# Antibody edits at a helical site on ribonuclease VapC

A glutamate sits among the leucines of a helix on ribonuclease VapC, placing a negative charge beside a hydrophobic patch. The starting antibody Fv meets it with an arginine and covers the patch with its CDR-H2 loop.

Target sequence: MVIDTSSLICILLGEPEAEQYAQRLAESEINVMSAVTWLETLLVITARRGDVGRESLAELLDLVGIVIVPVDAELAQIAYRAWLTYGKGRHPAGLNFGDCFSYALAKHRHEPLLFKGNDFSQTDILMTS

Starting Fv: VH: QVQLQESGPGLVKPSETLSLTCTVSGFFSNNSRWHWVRQAPGKGLEWLGVIFFYGITKYNTPFTSRLTISVDTSKNQFSLKLSSVTAADTAVYYCARSRKLTFDHWGQGTLVTVSS VL: EIVLTQSPDFQSVTPKEKVTITCRASQSVGTNLHWYQQKPDQSPKLLIKHASTLVSGIPSRFSGSGSGTDFTLTINSLEAEDAATYYCQQQTVGLSTFGQGTKLEIK

That glutamate is target E59. Antibody residues are marked HC (heavy chain) or LC (light chain) and numbered sequentially along each chain. All structures and effects on binding are computed rather than measured, so they may be mistaken. Each mutant is built from and compared with the template, the best design so far.

## LC V to N at position 93

What happens when LC V93 in CDR-L3 becomes N?

Prediction: The mutant ranks about the same, and the template stays. Both residues hydrogen-bond to target D62 through the backbone, which may explain the tolerance. LC Q91 and LC G94 add bonds to D62 without evident benefit.

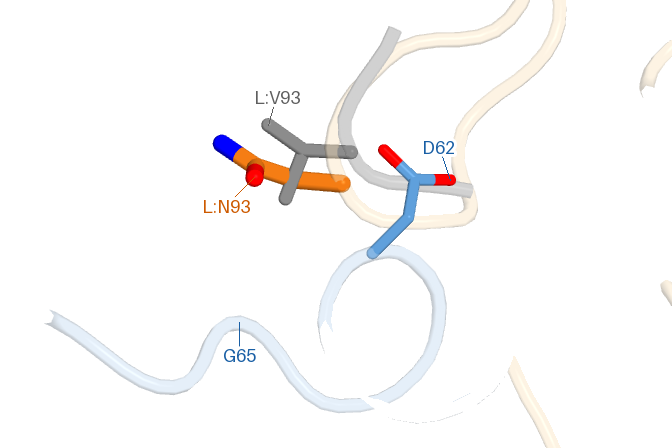
LC V to N at position 93 near target D62 and G65, with the old side chain gray, the new one orange and the target blue. These views use one predicted model apiece and draw its polar contacts as dashes; the text goes by what most predictions agree on, which may be fewer bonds.

## HC K to D at position 100, LC V to N at position 93

What if that edit comes with D replacing HC K100 in CDR-H3?

Prediction: Predicted affinity increases greatly, and both edits enter the template. HC D100 trades a salt bridge with target E55 for a normally unfavorable meeting of like charges. However, HC S98 gains a hydrogen bond to target E59, and HC L101 settles against target E59 and D62. Since the LC edit alone is neutral, the aspartate probably drives the gain, perhaps by reseating its loop.

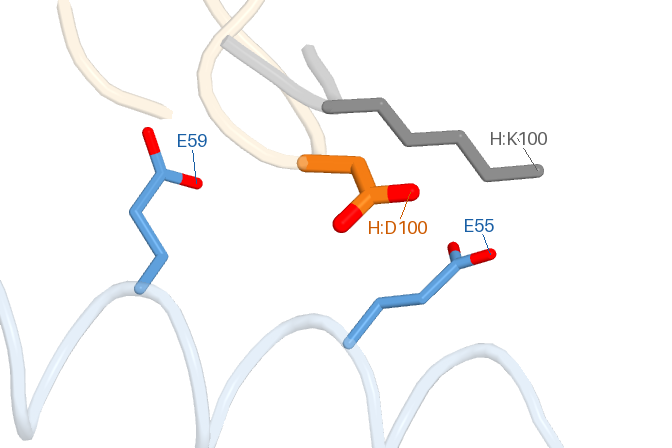
HC K to D at position 100, with target E55 and E59.

## HC F to A at position 52

How does A compare with HC F52 in CDR-H2?

Prediction: It ranks better and is carried forward. The ring lies against target L60 and L63, whereas alanine only grazes L63. In exchange, HC F53 reaches target E59, HC N31 meets target L12, and HC R99 leans on target E55. Removing bulk seems to let other residues fit more closely.

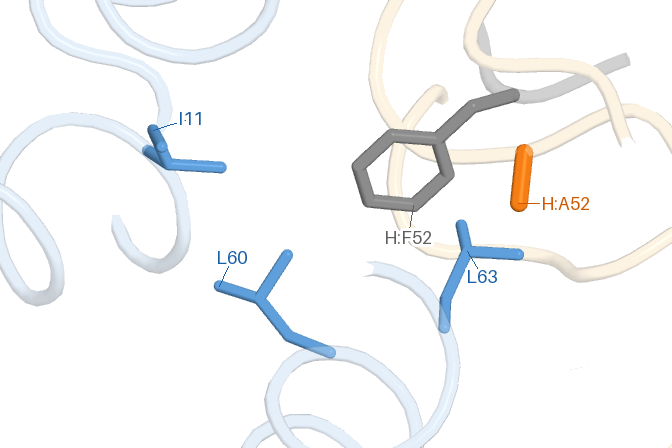
HC F to A at position 52, with target I11, L60 and L63.

## HC K to Y at position 58, HC D to H at position 100

What follows when HC K58 becomes Y and HC D100 becomes H?

Prediction: The pair ranks far worse. In the template, HC K58 touches target L63 and hydrogen-bonds to its backbone, while HC D100 contacts target E55 and E59. The mutant cannot be placed reliably on the target, so contacts cannot explain the loss or divide the blame.

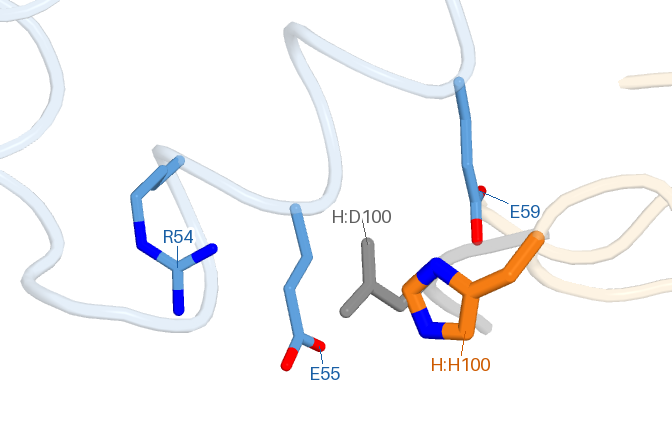
HC D to H at position 100, with target R54, E55 and E59.

## HC D to H at position 100

What does H in place of HC D100 do alone?

Prediction: It underperforms in silico. Histidine keeps the backbone bond to target E59 and adds a hydrogen bond to target E55. Elsewhere, despite some new hydrophobic contacts, HC R33 loses its bond to target S56 and HC Y54 leaves target A22. A better local match may come at the expense of the wider fit.

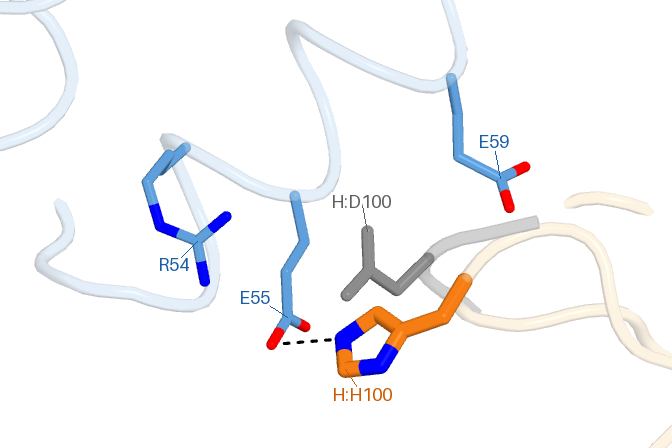
HC D to H at position 100, beside target R54, E55 and E59.

## HC Y to M at position 54

How does the design fare with M replacing HC Y54 in CDR-H2?

Prediction: Predicted affinity decreases. Tyrosine spans target I11, A18, E19 and A22, and its backbone bonds to target Q23. Methionine retains only A18, suggesting that a flexible chain covers this surface less well than a broad ring.

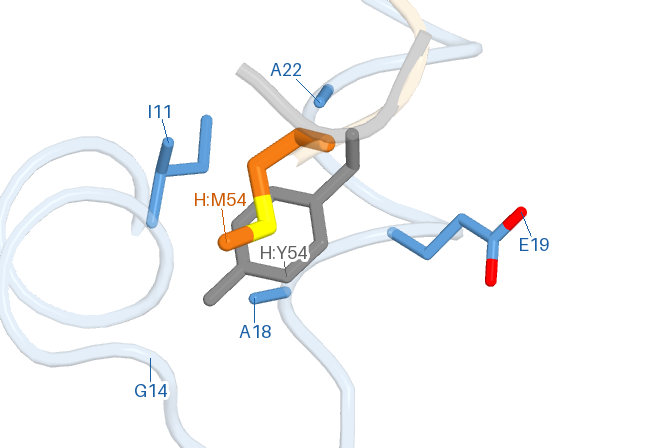
HC Y to M at position 54, with target I11, G14, A18, E19 and A22.

## HC F to V at position 53

And if the neighboring HC F53 becomes V?

Prediction: This mutant ranks lower. Phenylalanine rests on target E59, L60 and L63, while valine makes no lasting contact. Though also hydrophobic, it is probably too short to reach the helix.

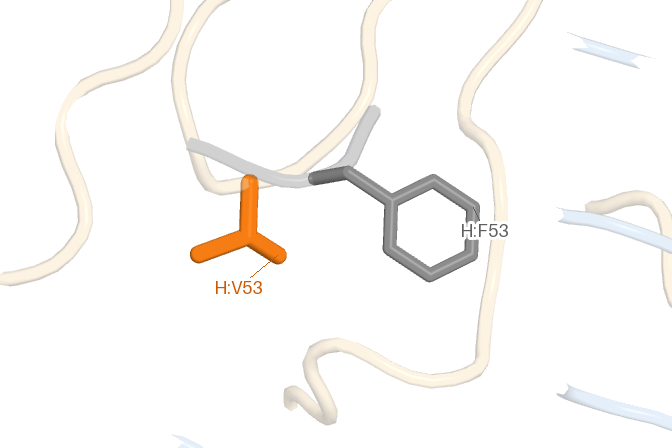
HC F to V at position 53, with the old binder overlaid on the new pose and no target residue near enough to draw.

## HC A to M at position 52

What is the effect of turning HC A52 into M?

Prediction: The edit is predicted to be very harmful. Methionine presses against target E59 and L63, where alanine makes almost no contact, and HC F53 loses those same two residues. The longer side chain appears to displace its aromatic neighbor.

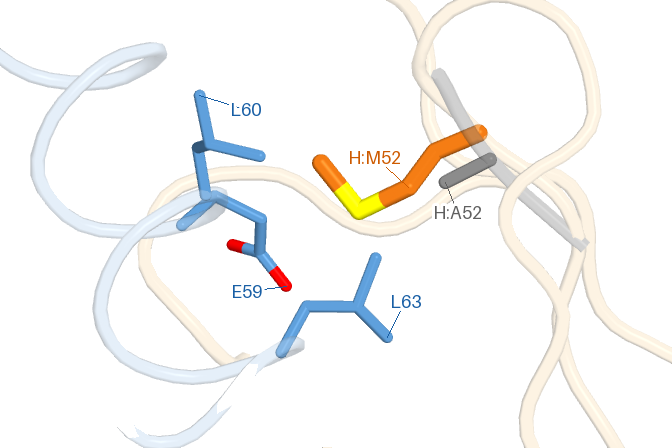
HC A to M at position 52, with target E59, L60 and L63.

## HC D to R at position 100

Where does R in place of HC D100 rank?

Prediction: It ranks worse than the template. Arginine forms a salt bridge with target E55 and keeps the backbone bond to target E59. Yet, as with histidine, HC N31, R33 and Y54 lose contacts with target L12, S56 and A22, respectively. Pairing the charges apparently does not repay those losses.

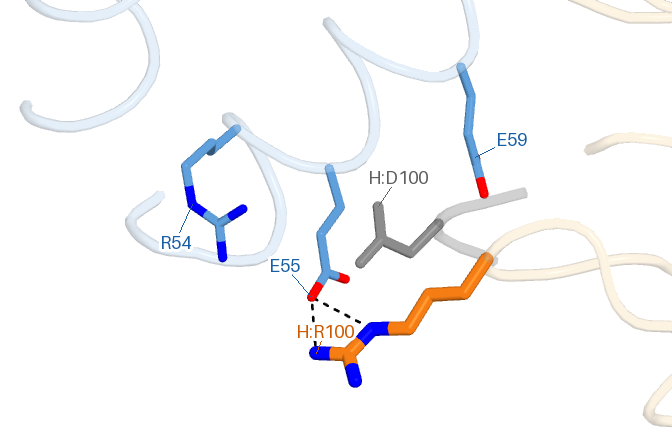
HC D to R at position 100, with target R54, E55 and E59.

## HC Y to G at position 54, HC K to R at position 58

What comes of changing HC Y54 to G and HC K58 to R?

Prediction: Together they underperform in silico. Arginine reproduces the lysine's contacts with target L63, but glycine gives up the tyrosine's broad footprint and merely brushes target E19. The missing ring is the likelier cause, although neither edit is tested alone.

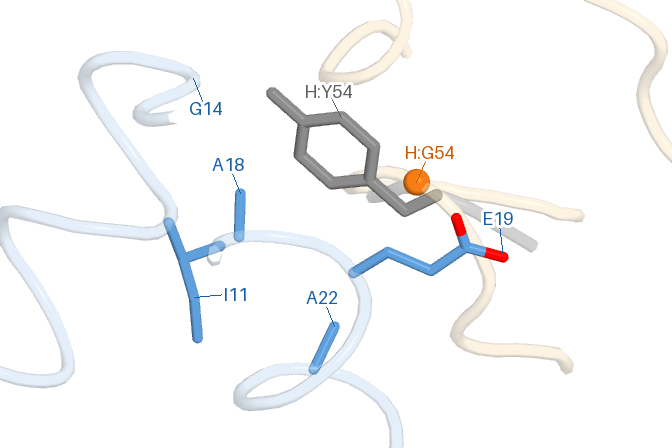
HC Y to G at position 54, with target I11, G14, A18, E19 and A22.

## HC T to Y at position 102

What happens when HC T102 in CDR-H3 becomes Y?

Prediction: The mutant ranks higher and becomes the template. Both side chains only skim target E59. LC Q91 gains a hydrogen bond to E59, while HC Y54 loses its backbone bond to target Q23. The benefit may be indirect, and the contacts do not clearly explain it.

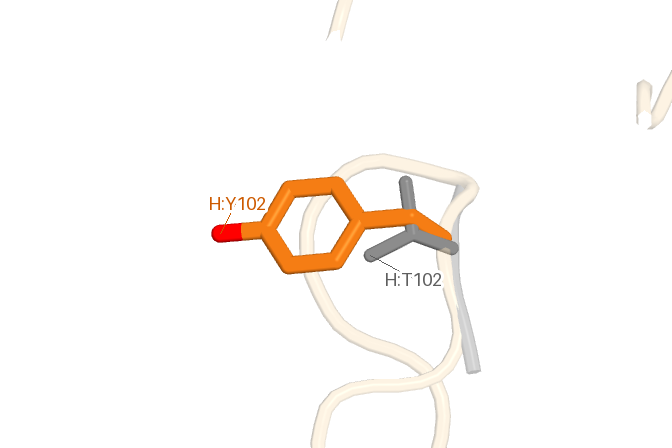
HC T to Y at position 102, with no target residue near enough to draw.

## HC A to V at position 52

How does V compare with HC A52?

Prediction: Predicted affinity decreases sharply. Valine makes fuller contact with target L63, but HC F53 comes away from target E59 and L60. As with methionine, added bulk seems to disturb the adjacent ring.

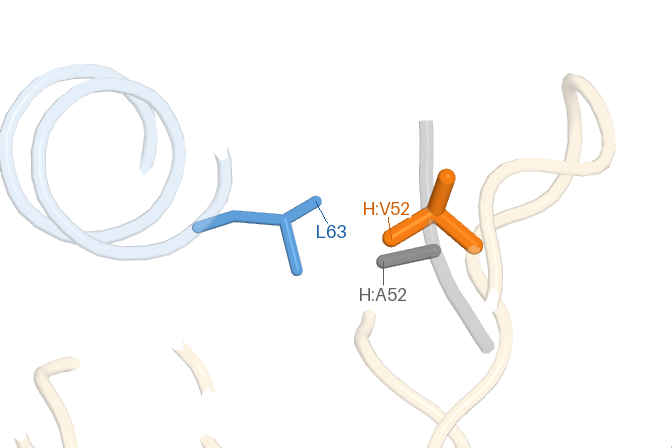
HC A to V at position 52, with target L63.

## HC Y to F at position 54, HC S to D at position 98

What if HC Y54 becomes F while HC S98 in CDR-H3 becomes D?

Prediction: The combination ranks far lower. Phenylalanine keeps target I11 and A18 and adds G14, but loses E19 and A22. Aspartate forfeits the serine's hydrogen bond to target E59 and finds no stable partner. Repulsion from E59, the missing tyrosine hydroxyl, or both could be responsible.

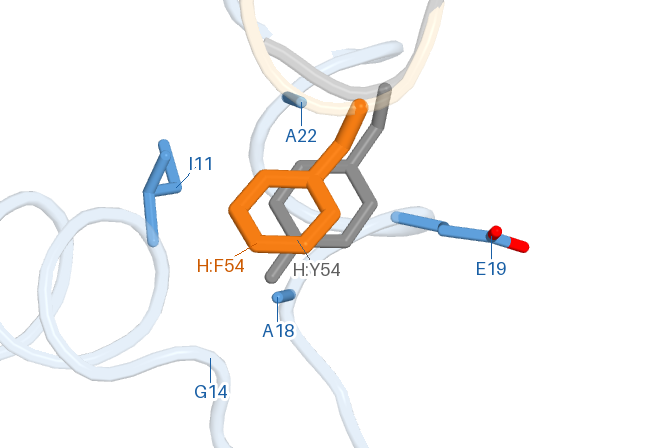
HC Y to F at position 54, with target I11, G14, A18, E19 and A22.

## HC D to H at position 100, alongside HC Y102

How does H replacing HC D100 fare on the present template?

Prediction: It underperforms by a wide margin in silico. Here HC D100 makes a salt bridge with target R54. Histidine keeps contact with target E55 and E59 but lacks that bridge, and LC Q91 loses its bond to E59. These losses may explain why the edit costs more than before.

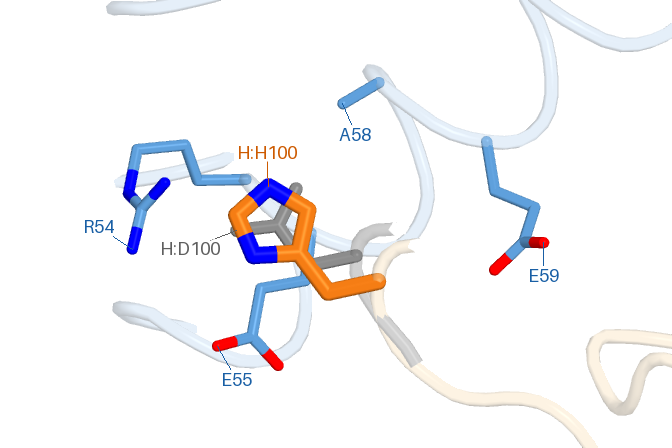
HC D to H at position 100, with target R54, E55, A58 and E59.

## HC Y to N at position 54, HC D to H at position 100

What results from pairing that histidine with N in place of HC Y54?

Prediction: The pair is predicted to be strongly harmful. It removes both the ring covering target I11, A18, E19 and A22 and the charge that meets target R54. No dependable model of the complex emerges, so the new contacts and the asparagine's share of the loss are unknown.

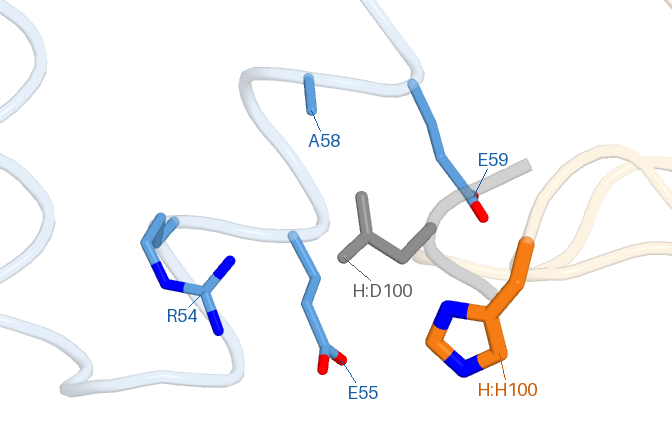
HC D to H at position 100, beside target R54, E55, A58 and E59.

## HC A to L at position 52, LC N to R at position 93

What do L in place of HC A52 and R in place of LC N93 do together?

Prediction: The mutant ranks much worse. LC R93 keeps backbone bonding to target D62 and adds a bond to the backbone of target G65. HC L52 rests on target L63, while HC F53 loses target E59 and L63. This resembles the crowding inferred for other large residues at HC position 52, though the edits are not separated.

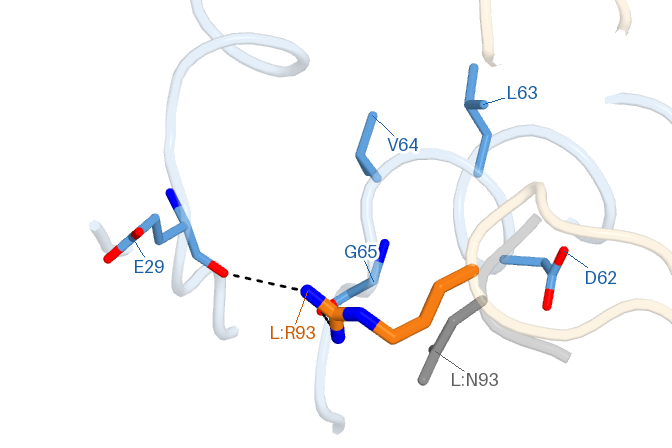
LC N to R at position 93, with target E29, D62, L63, V64 and G65.

## Which design ranks highest?

The best design carries HC F to A at position 52, HC K to D at position 100, HC T to Y at position 102 and LC V to N at position 93. It ranks far better than the start, and its interface is modelled with confidence.

Final Fv: VH: QVQLQESGPGLVKPSETLSLTCTVSGFFSNNSRWHWVRQAPGKGLEWLGVIAFYGITKYNTPFTSRLTISVDTSKNQFSLKLSSVTAADTAVYYCARSRDLYFDHWGQGTLVTVSS VL: EIVLTQSPDFQSVTPKEKVTITCRASQSVGTNLHWYQQKPDQSPKLLIKHASTLVSGIPSRFSGSGSGTDFTLTINSLEAEDAATYYCQQQTNGLSTFGQGTKLEIK

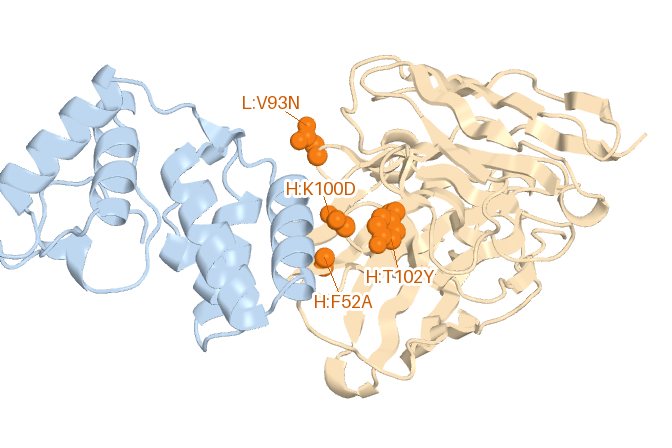
The final complex, with the target pale blue, the binder pale orange and side chains that differ from the start as orange spheres.

## What does this target want from a binder?

The predictions favor surrounding target E59 with polar partners: a salt bridge from HC R33 and hydrogen bonds from HC S98, LC Q91 and the backbone of HC L101. Target D62 is held by LC Q91 and the backbones of LC N93 and G94. Nearby, HC R99 pairs with target E55 and HC D100 with target R54. Aspartate at HC position 100 outranks K, R and H despite its closeness to E55.

On the hydrophobic surface, the predictions favor aromatic rings, with HC F53 over target L60 and L63 and HC Y54 across target I11, A18 and A22. HC I56 and K58 help cover target L63. Alanine at HC position 52 appears to leave HC F53 room, and tyrosine is preferred to threonine at HC position 102 for reasons that remain unclear.

The modelled results argue against bulk at HC position 52, losing either ring, and possibly an acid at HC position 98. A new contact at the edited residue is a poor guide by itself, because several lower-ranked mutants gain one while their neighbors lose others.